# Fitting antibody side chains to a TipAS domain

This site poses a problem of shape and polarity. Its mostly helical surface mixes oily leucine, isoleucine and methionine side chains with tyrosines, whose rings offer packing surface and whose hydroxyls can hydrogen-bond. A binder must cover the oily parts without crowding them or stranding polar groups away from water.

The target is a TipAS antibiotic-recognition domain-containing protein from Coprococcus hominis, possibly just one domain of it.

Target sequence: MKKVLTPTLRNSLSGDAQNLVKRIQEYITQNLYTCTNKILRGLGKMYSGGGDITTNIDAYGGEGTAIFVANAIEIYCDNAE

Starting antibody Fv: VH: QVQLVQSGAEVKKPGSSVKVSCKASGGTISNYLISWVRQAPGQGLEWMGWIISANDVTNYAQKFQGRVIITADESSNTAYMELNSLKSEDTAVYYCAKSNMLTIIGDGFDFHFYFDIWGQGTMVTVSS VL: DIVLTQTPLSLPVSLGDQASISCRSSQSVFKLIGNTQLHWYLQKPGQSPKLLIYKVSNRFSGVPDRFSGSGSGTDFTLKISRVEAEDLGVYFCSQLLKRLIFTFGAGTKLELK

Modelled complex:
Amino acid sequence: MKKVLTPTLRNSLSGDAQNLVKRIQEYITQNLYTCTNKILRGLGKMYSGGGDITTNIDAYGGEGTAIFVANAIEIYCDNAE
Amino acid sequence: QVQLVQSGAEVKKPGSSVKVSCKASGGTISNYLISWVRQAPGQGLEWMGWIISANDVTNYAQKFQGRVIITADESSNTAYMELNSLKSEDTAVYYCAKSNMLTIIGDGFDFHFYFDIWGQGTMVTVSS
Amino acid sequence: DIVLTQTPLSLPVSLGDQASISCRSSQSVFKLIGNTQLHWYLQKPGQSPKLLIYKVSNRFSGVPDRFSGSGSGTDFTLKISRVEAEDLGVYFCSQLLKRLIFTFGAGTKLELK
Repeated sequence: MKKVLTPTLRNSLSGDAQNLVKRIQEYITQNLYTCTNKILRGLGKMYSGGGDITTNIDAYGGEGTAIFVANAIEIYCDNAE
Repeated sequence: QVQLVQSGAEVKKPGSSVKVSCKASGGTISNYLISWVRQAPGQGLEWMGWIISANDVTNYAQKFQGRVIITADESSNTAYMELNSLKSEDTAVYYCAKSNMLTIIGDGFDFHFYFDIWGQGTMVTVSS
Repeated sequence: DIVLTQTPLSLPVSLGDQASISCRSSQSVFKLIGNTQLHWYLQKPGQSPKLLIYKVSNRFSGVPDRFSGSGSGTDFTLKISRVEAEDLGVYFCSQLLKRLIFTFGAGTKLELK
């Protein structure tokens, strides 16, 4: 997971980014609740929405991390159609 | 700073319903998991259910399944808990509480499913 | 059903005493991304509960370092190195289960002798 978040590997279209999103969705579904693509899109918007979650993600991964993840989620959900 | 402000105390008769509100300020409710937790007089804490308002995903404790309805209205930044078919055993203080959904720590993403901010509580008394 | 058992239910202390509160789960506490989902709350008289310790041993913001949590598997402990008047109240352990279900222990009342 951390490898995909580094600035040198940030491409929301990349196989690594798409696999990260898939792993997040599978992990949530297996452990917490069924994470449909509709729900996953909502989480992506929450991550990039500018609140505490966005700030915490960017503080760890560097500026733009939350946007990178949100974009990867949208691409993943679009491709599943 | 995020605050959760709940509606005022209620006195209800058995068989009726109550709807308690929980308004967020200093934050946006669609960023949170909102749980409802109750405490009968002199007793411990009992989780009732939660909502993820961003997607209207809910989960209810089995004990309350079929009697509790948890909703949210993003336009008013408010969550609601409705408890139906009230009994005297439902006399309690009802709290709303929030969790953040996701952040990054250490080596990756993490989830913060603990209740970091609580409302002030709403006393609901059910008596005949 | 997964149950959290707290002992003691009442813990009388003098100010300045060390206090130790136990929380035992009937099954190993759920780990989410490698983190054990066992938390501690303090409810002071007439107040809402407040988060004290999260994920076994992490102090929440503003919590004094006289509070410490420890444990693994099924057995967890909250310690207060020197009890102050502001520490009096009821301590609850809590855990997150799969399917994002929450449970609480029955509470431990920390009170003056």

All complexes here are computer models, and all binding outcomes are predictions drawn from them, not measurements. Antibody residues are marked VH or VL and numbered sequentially along each chain, not by an antibody scheme. Unmarked residues belong to the target. Each round mutates the running best, initially the starting design, and is compared with it.

## Round 1

VH Gly106 hydrogen-bonds through its backbone to target Tyr60, and VL Leu100 rests against Leu32 and Tyr33. What follows from VH Gly106→Glu with VL Leu100→Val?

Prediction: The variant ranks about level, so the starting design stays. The glutamate lies against Lys2 and Tyr60 without the backbone bond, and the shorter valine reaches only Leu32. New packing may offset these losses and others nearby.

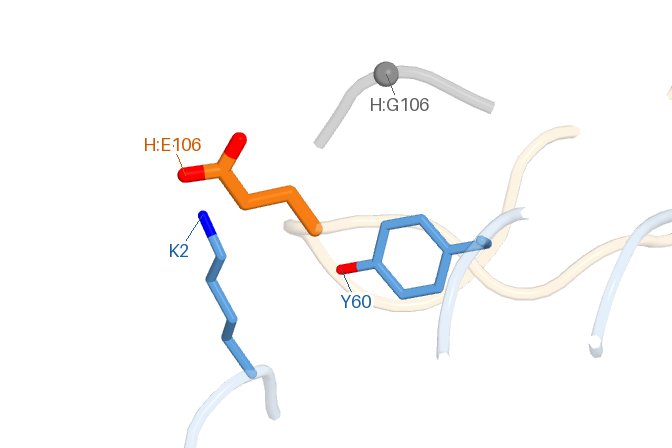
VH Gly106→Glu by target Lys2 and Tyr60, with the old binder laid onto the new pose: old residue gray, new orange, target blue. These views use one predicted model apiece and draw its polar contacts as dashes; a bond that most other predictions lack is treated as absent in the text.

## Round 2

What if the same residues, beside Tyr60 and the Leu32–Tyr33 pair respectively, become aromatic through VH Gly106→Trp and VL Leu100→Tyr?

Prediction: Predicted affinity is lower, and both mutations are dropped. The model finds no reliable placement for this variant. One or both rings may be too bulky, but there are no dependable contacts to check.

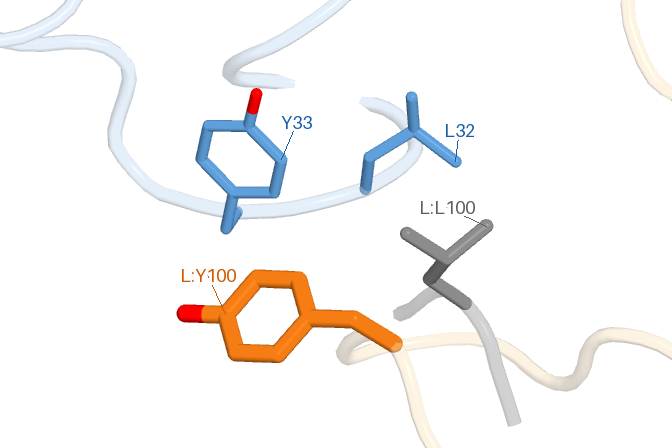
VL Leu100→Tyr with target Leu32 and Tyr33.

## Round 3

VH Phe113 sits against target Leu32, and VL Phe30 against Asn31. How do VH Phe113→Trp and VL Phe30→Met fare?

Prediction: The ranking hardly moves, and neither is kept. Tryptophan still meets Leu32, while methionine only grazes Asn31. VH Asn100 picks up Ile53 and VL Arg99 adds a backbone bond to Leu32, perhaps compensating.

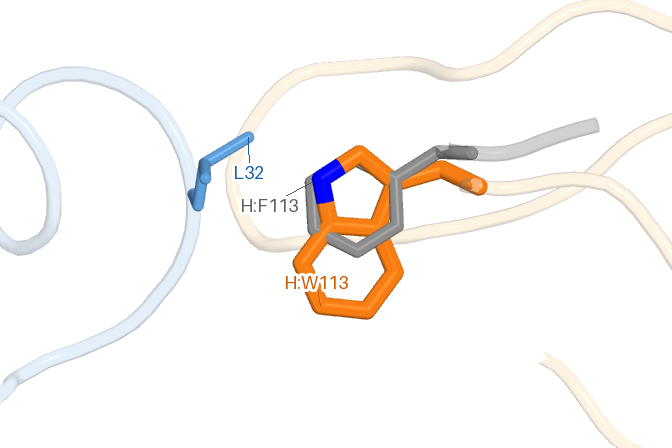
VH Phe113→Trp beside target Leu32.

## Round 4

VH Asn55 touches target Ile39 and hydrogen-bonds to its backbone. What happens when VH Asn55→Asp accompanies VL Phe30→Met, which again replaces the ring against Asn31?

Prediction: The design ranks much the same, and the running best stands. Aspartate lacks asparagine's hydrogen-bond donor, but the modelled pose is too uncertain to show the consequences or explain the tie.

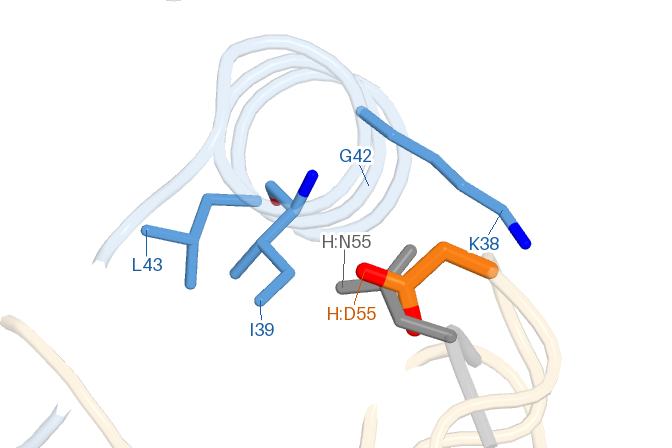
VH Asn55→Asp with target Lys38, Ile39, Gly42 and Leu43.

## Round 5

VH Ala54 has no consistent target contact, and VH Gly108 just brushes Tyr60. What do VH Ala54→Phe and VH Gly108→Val do?

Prediction: This variant ranks better and becomes the running best. The phenylalanine covers Gly42, Leu43 and Met46, while the valine settles against Tyr60. Glycine's missing side chain leaves room for a ring to lie close to the target helix. Both mutations bury nonpolar surface, so either could account for the gain.

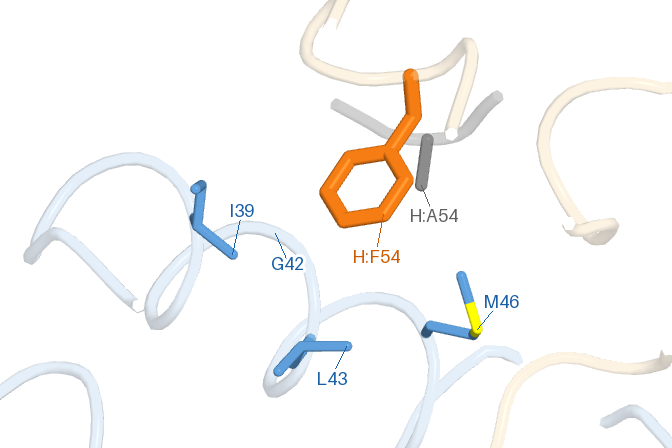
VH Ala54→Phe with target Ile39, Gly42, Leu43 and Met46.

## Round 6

VH Met101 contacts target Met46, and VH Val108 contacts Tyr60. Where do VH Met101→Trp and VH Val108→Asn leave the design?

Prediction: It ranks worse and is set aside. The tryptophan meets Ile39 and Leu43, while VH Phe54 shifts from Leu43 and Met46 toward Ile39, suggesting that the rings compete for space. The polar asparagine also lets go of Tyr60.

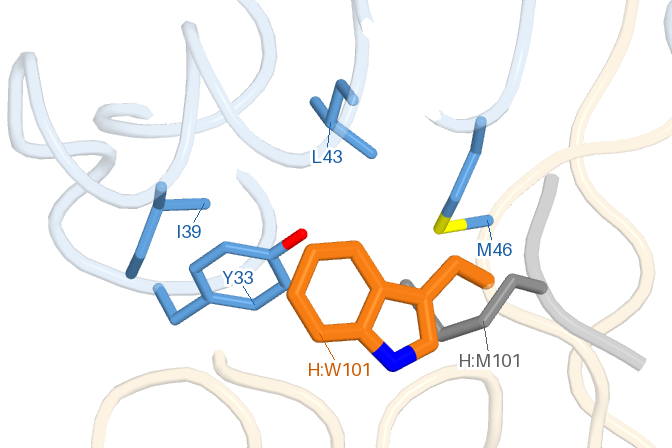
VH Met101→Trp with target Tyr33, Ile39, Leu43 and Met46.

## Round 7

VH Phe54 covers target Gly42, Leu43 and Met46, and the backbone of VH Asp107 bonds to Tyr60. What comes of VH Phe54→Ser with VH Asp107→Ser?

Prediction: The pair lowers predicted affinity and is discarded. No trustworthy pose emerges. Serine probably cannot replace the ring's nonpolar cover, though losing the aspartate may also matter.

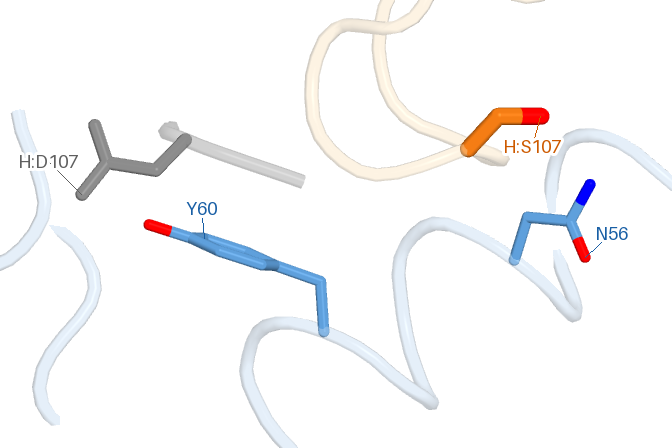
VH Asp107→Ser by target Asn56 and Tyr60, with the variant laid onto the earlier design's pose.

## Round 8

VH Leu102 now only skims target Tyr47. VL Ile33 leans on Tyr27 and bonds to it through the backbone. What is the effect of VH Leu102→Tyr and VL Ile33→Asn?

Prediction: Predicted affinity is higher, and both mutations carry forward. The tyrosine nestles among Ile28, Tyr33 and Leu43, hydrogen-bonds to Tyr33 and makes a backbone bond to Tyr47. VH Phe109 also gains Ile28. The asparagine retains only the backbone bond to Tyr27. The likelier contributor is therefore the tyrosine, whose ring and hydroxyl suit an oily pocket containing a polar partner.

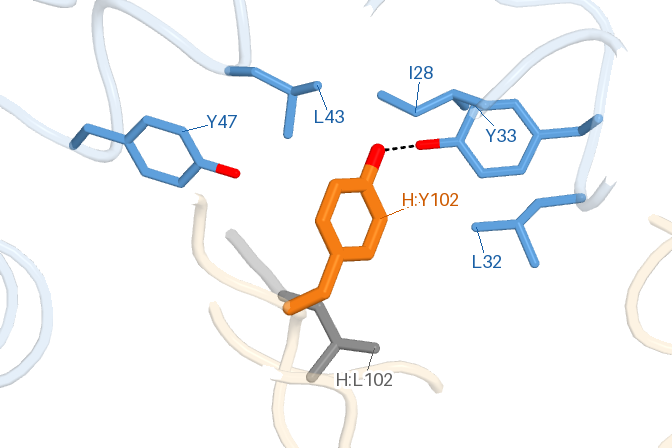
VH Leu102→Tyr among target Ile28, Leu32, Tyr33, Leu43 and Tyr47.

## Round 9

VH Ile104 lies against target Ile24 and Tyr47, while VL Lys98 hardly reaches Gln30 and Asn31. Do VH Ile104→Val and VL Lys98→Arg change the ranking?

Prediction: Not appreciably, so neither is adopted. Valine keeps Ile24 and trades packing against Tyr47 for a backbone bond. Arginine hydrogen-bonds to Asn31, while VH Phe109 loses Ile28. These conservative exchanges seem to balance out.

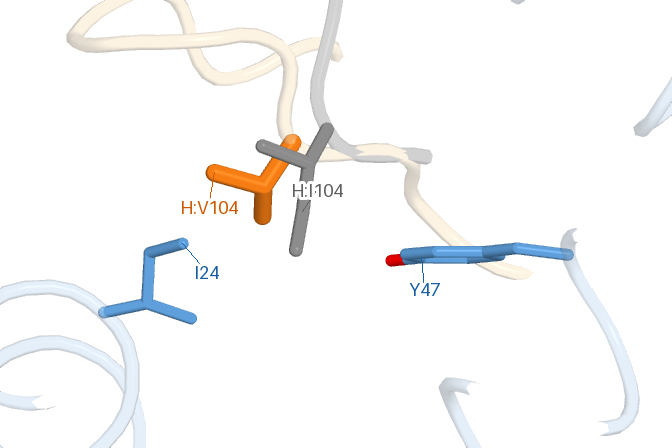
VH Ile104→Val with target Ile24 and Tyr47.

## Round 10

VH Tyr102 engages target Ile28, Tyr33, Leu43 and Tyr47, and VH Asp107 now lies against Lys2. What results from VH Tyr102→Leu with VH Asp107→Asn?

Prediction: The variant ranks worse, leaving the running best unchanged. Leucine reaches only Tyr47, and asparagine merely brushes Met1 and Tyr60. Neighbouring VH Ile105 and VH Phe109 lose contacts too. The vacated pocket is a plausible cause, as is removing a negative charge beside Lys2.

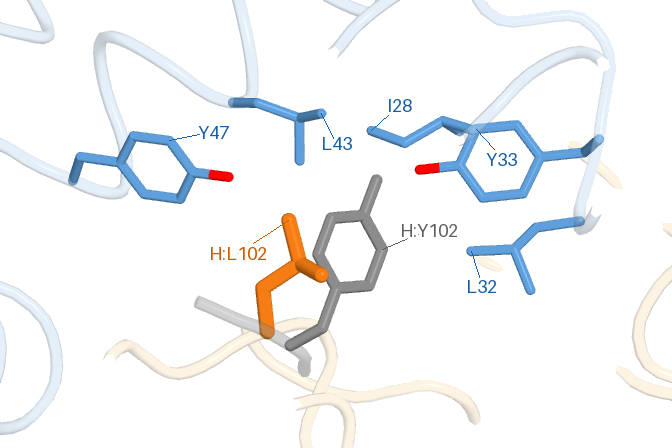
VH Tyr102→Leu among target Ile28, Leu32, Tyr33, Leu43 and Tyr47.

## Round 11

VH Phe54 spans target Gly42, Leu43 and Met46, and VL Phe30 touches Asn31. How does the design respond to VH Phe54→Leu and VL Phe30→Ile?

Prediction: Its predicted affinity is lower, and both phenylalanines stay. Leucine holds Gly42 and Leu43 but misses Met46, while isoleucine finds no stable partner. At either position, a branched chain may lack the ring's reach.

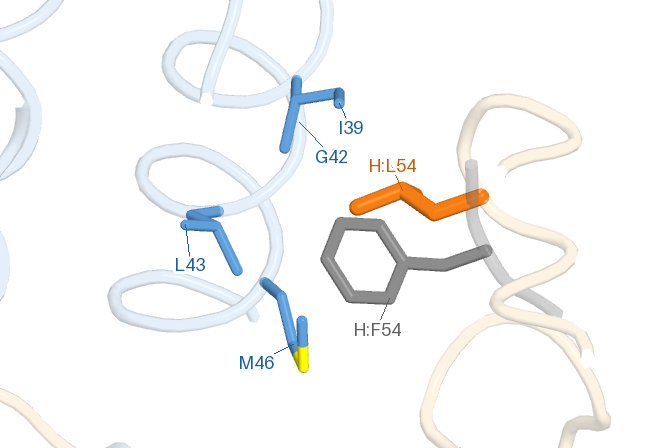
VH Phe54→Leu with target Ile39, Gly42, Leu43 and Met46.

## Round 12

What about VH Phe54→Ile at that same helix patch, paired with VL Lys98→Arg, where lysine scarcely meets target Gln30 and Asn31?

Prediction: This design ranks worse and is not kept. Isoleucine retains only Met46, although arginine hydrogen-bonds to Asn31 and the Gln30 backbone. Since the same arginine was part of a tie in round 9, suspicion falls on the lost ring.

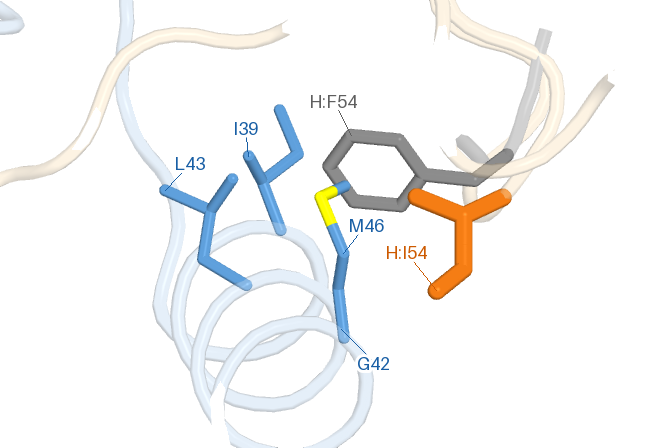
VH Phe54→Ile with target Ile39, Gly42, Leu43 and Met46.

## Round 13

VH Asn55 now touches target Ile39 without its original hydrogen bond, and VL Leu97 has no lasting target contact. What do VH Asn55→Leu and VL Leu97→Gln bring?

Prediction: The variant ranks far better and takes over as the running best. The new leucine spreads across Ile39, Gly42, Leu43 and Met46, while VH Phe54 gives up Leu43 and gains Lys45. Replacing an amide with hydrocarbon on this oily patch probably drives the gain. The glutamine stays off the target, though an indirect effect remains possible.

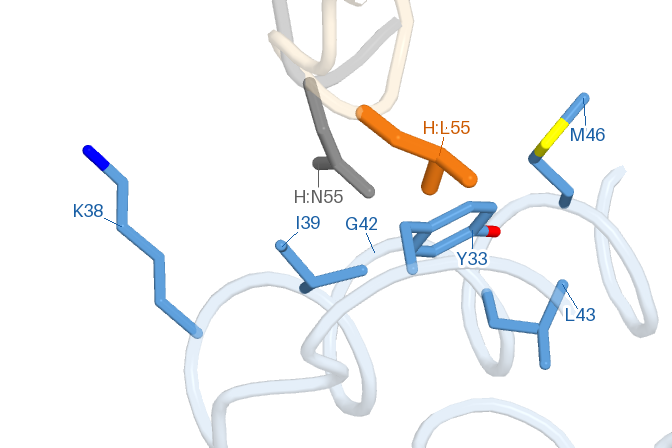
VH Asn55→Leu with target Ile39, Gly42, Leu43 and Met46.

## Round 14

VH Leu55 covers target Ile39, Gly42, Leu43 and Met46. VH Tyr102 contacts Ile28, Leu32, Tyr33 and Leu43, hydrogen-bonding to Tyr33. How do VH Leu55→Phe and VH Tyr102→Asp compare?

Prediction: Predicted affinity is far lower, and both are rejected. Phenylalanine keeps the leucine's partners, but aspartate only grazes Tyr47, and VH Trp50 and VH Val57 lose Tyr33. A short, charged side chain probably suits this pocket poorly, although the new ring could also disturb its neighbours.

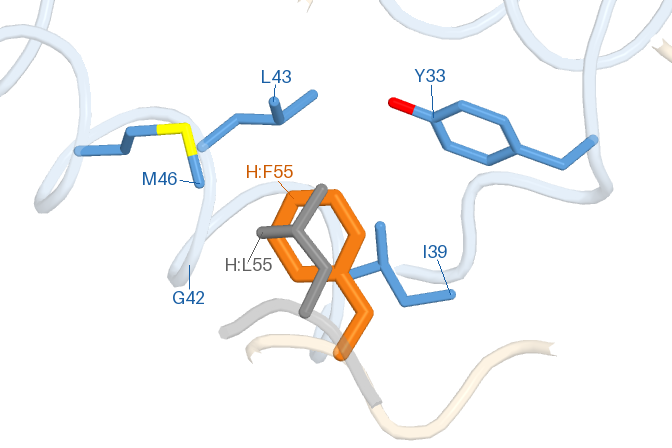
VH Leu55→Phe with target Tyr33, Ile39, Gly42, Leu43 and Met46.

## Round 15

With VH Tyr102 in that pocket and VL Phe30 against target Asn31, what follows from VH Tyr102→Val and VL Phe30→Asn?

Prediction: The design ranks far worse, so the running best holds. Valine makes only glancing contact with Tyr47 and Ile53, asparagine has no regular partner, and VH Ile104 loses Ile24. Leucine, aspartate and valine all leave the tyrosine's pocket unfilled, suggesting a need for reach, although each came with another mutation.

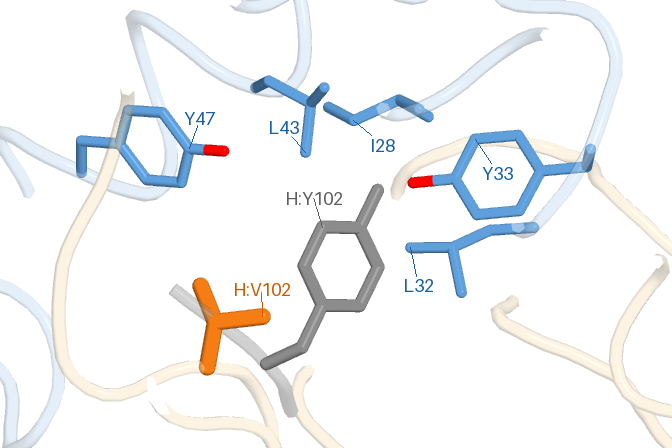
VH Tyr102→Val among target Ile28, Leu32, Tyr33, Leu43 and Tyr47.

## Round 16

VH Val57 touches target Tyr33 and Ile39, and VL Leu100 touches Leu32 and Tyr33. What happens with VH Val57→Phe and VL Leu100→Ile?

Prediction: Computed affinity ends up far lower, and neither is retained. Each new residue keeps only Tyr33. VH Trp50 and VH Ile52 lose that tyrosine, and VH Leu55 loses Ile39. As the valine replacing VL Leu100 was part of a tie in round 1, crowding by the phenylalanine seems the likelier cause.

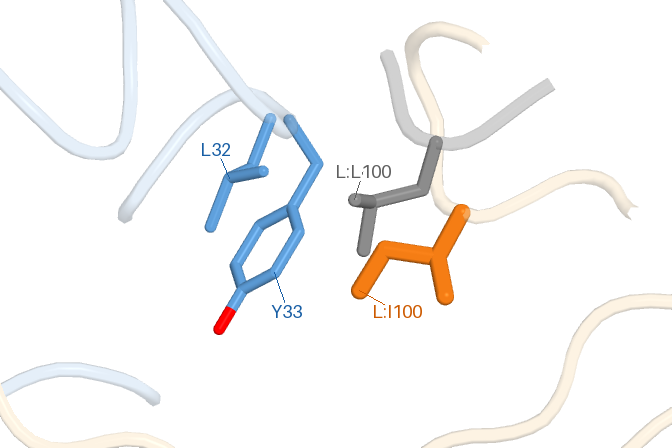
VL Leu100→Ile with target Leu32 and Tyr33.

## Round 17

VH Met101 bridges target Met46 and Ile53, while VH Ile105 sits among Tyr47, Ile57, Tyr60 and Val69. How do VH Met101→Ile and VH Ile105→Phe fare?

Prediction: They rank far worse and are dropped. The isoleucine only skims Ile53. The phenylalanine reaches Leu20 and keeps Tyr60 and Val69 but abandons Tyr47 and Ile57, and packing around Tyr33 thins. Lost reach at the first position and excess bulk at the second may both contribute.

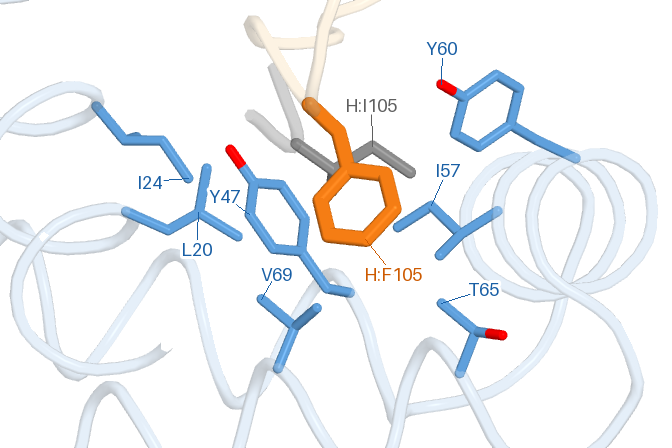
VH Ile105→Phe among target Leu20, Tyr47, Ile57, Tyr60 and Val69.

## What the target wants

The overall best is the round 13 design, which ranks far better than the start and has a confidently modelled interface. It carries Ala54→Phe, Asn55→Leu, Leu102→Tyr and Gly108→Val in VH, and Ile33→Asn and Leu97→Gln in VL.

Its sequence: VH: QVQLVQSGAEVKKPGSSVKVSCKASGGTISNYLISWVRQAPGQGLEWMGWIISFLDVTNYAQKFQGRVIITADESSNTAYMELNSLKSEDTAVYYCAKSNMYTIIGDVFDFHFYFDIWGQGTMVTVSS VL: DIVLTQTPLSLPVSLGDQASISCRSSQSVFKLNGNTQLHWYLQKPGQSPKLLIYKVSNRFSGVPDRFSGSGSGTDFTLKISRVEAEDLGVYFCSQLQKRLIFTFGAGTKLELK

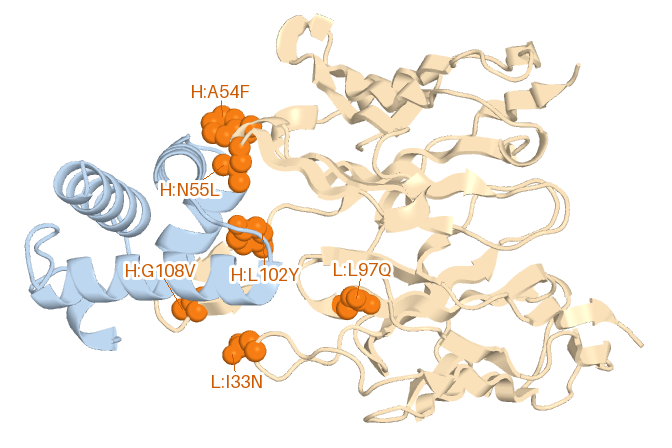
The whole final complex, target pale blue and binder pale orange, with side chains that differ from the start as orange spheres.

Mutations came in pairs, so individual roles remain inferences. The predictions favor nonpolar cover for the target helix from Ile39 to Met46, supplied by a ring at VH 54 and leucine at VH 55 in CDR-H2. In CDR-H3, they favor tyrosine at VH 102, filling the pocket of Ile28, Leu32, Tyr33 and Leu43 while hydrogen-bonding to Tyr33.

Around these, the favored side chains are flexible methionine at VH 101 and compact hydrophobic residues at VH 57, 104, 105 and 108. VH Trp50, VH Ile52 and VL Leu100 enclose target Tyr33. VH Phe109 and VH Phe111 meet Tyr27, VH Asp107 lies by Lys2, and VL Asn33 and VL Arg99 supply backbone hydrogen bonds.

The predictions argue against smaller side chains at VH 54 and 102, and against bulky rings at VH 57, 101 and 105, where they may displace existing packing. Extra hydrogen bonds near Asn31 bring no evident gain. What they favor is filling open nonpolar space while leaving neighbouring contacts intact.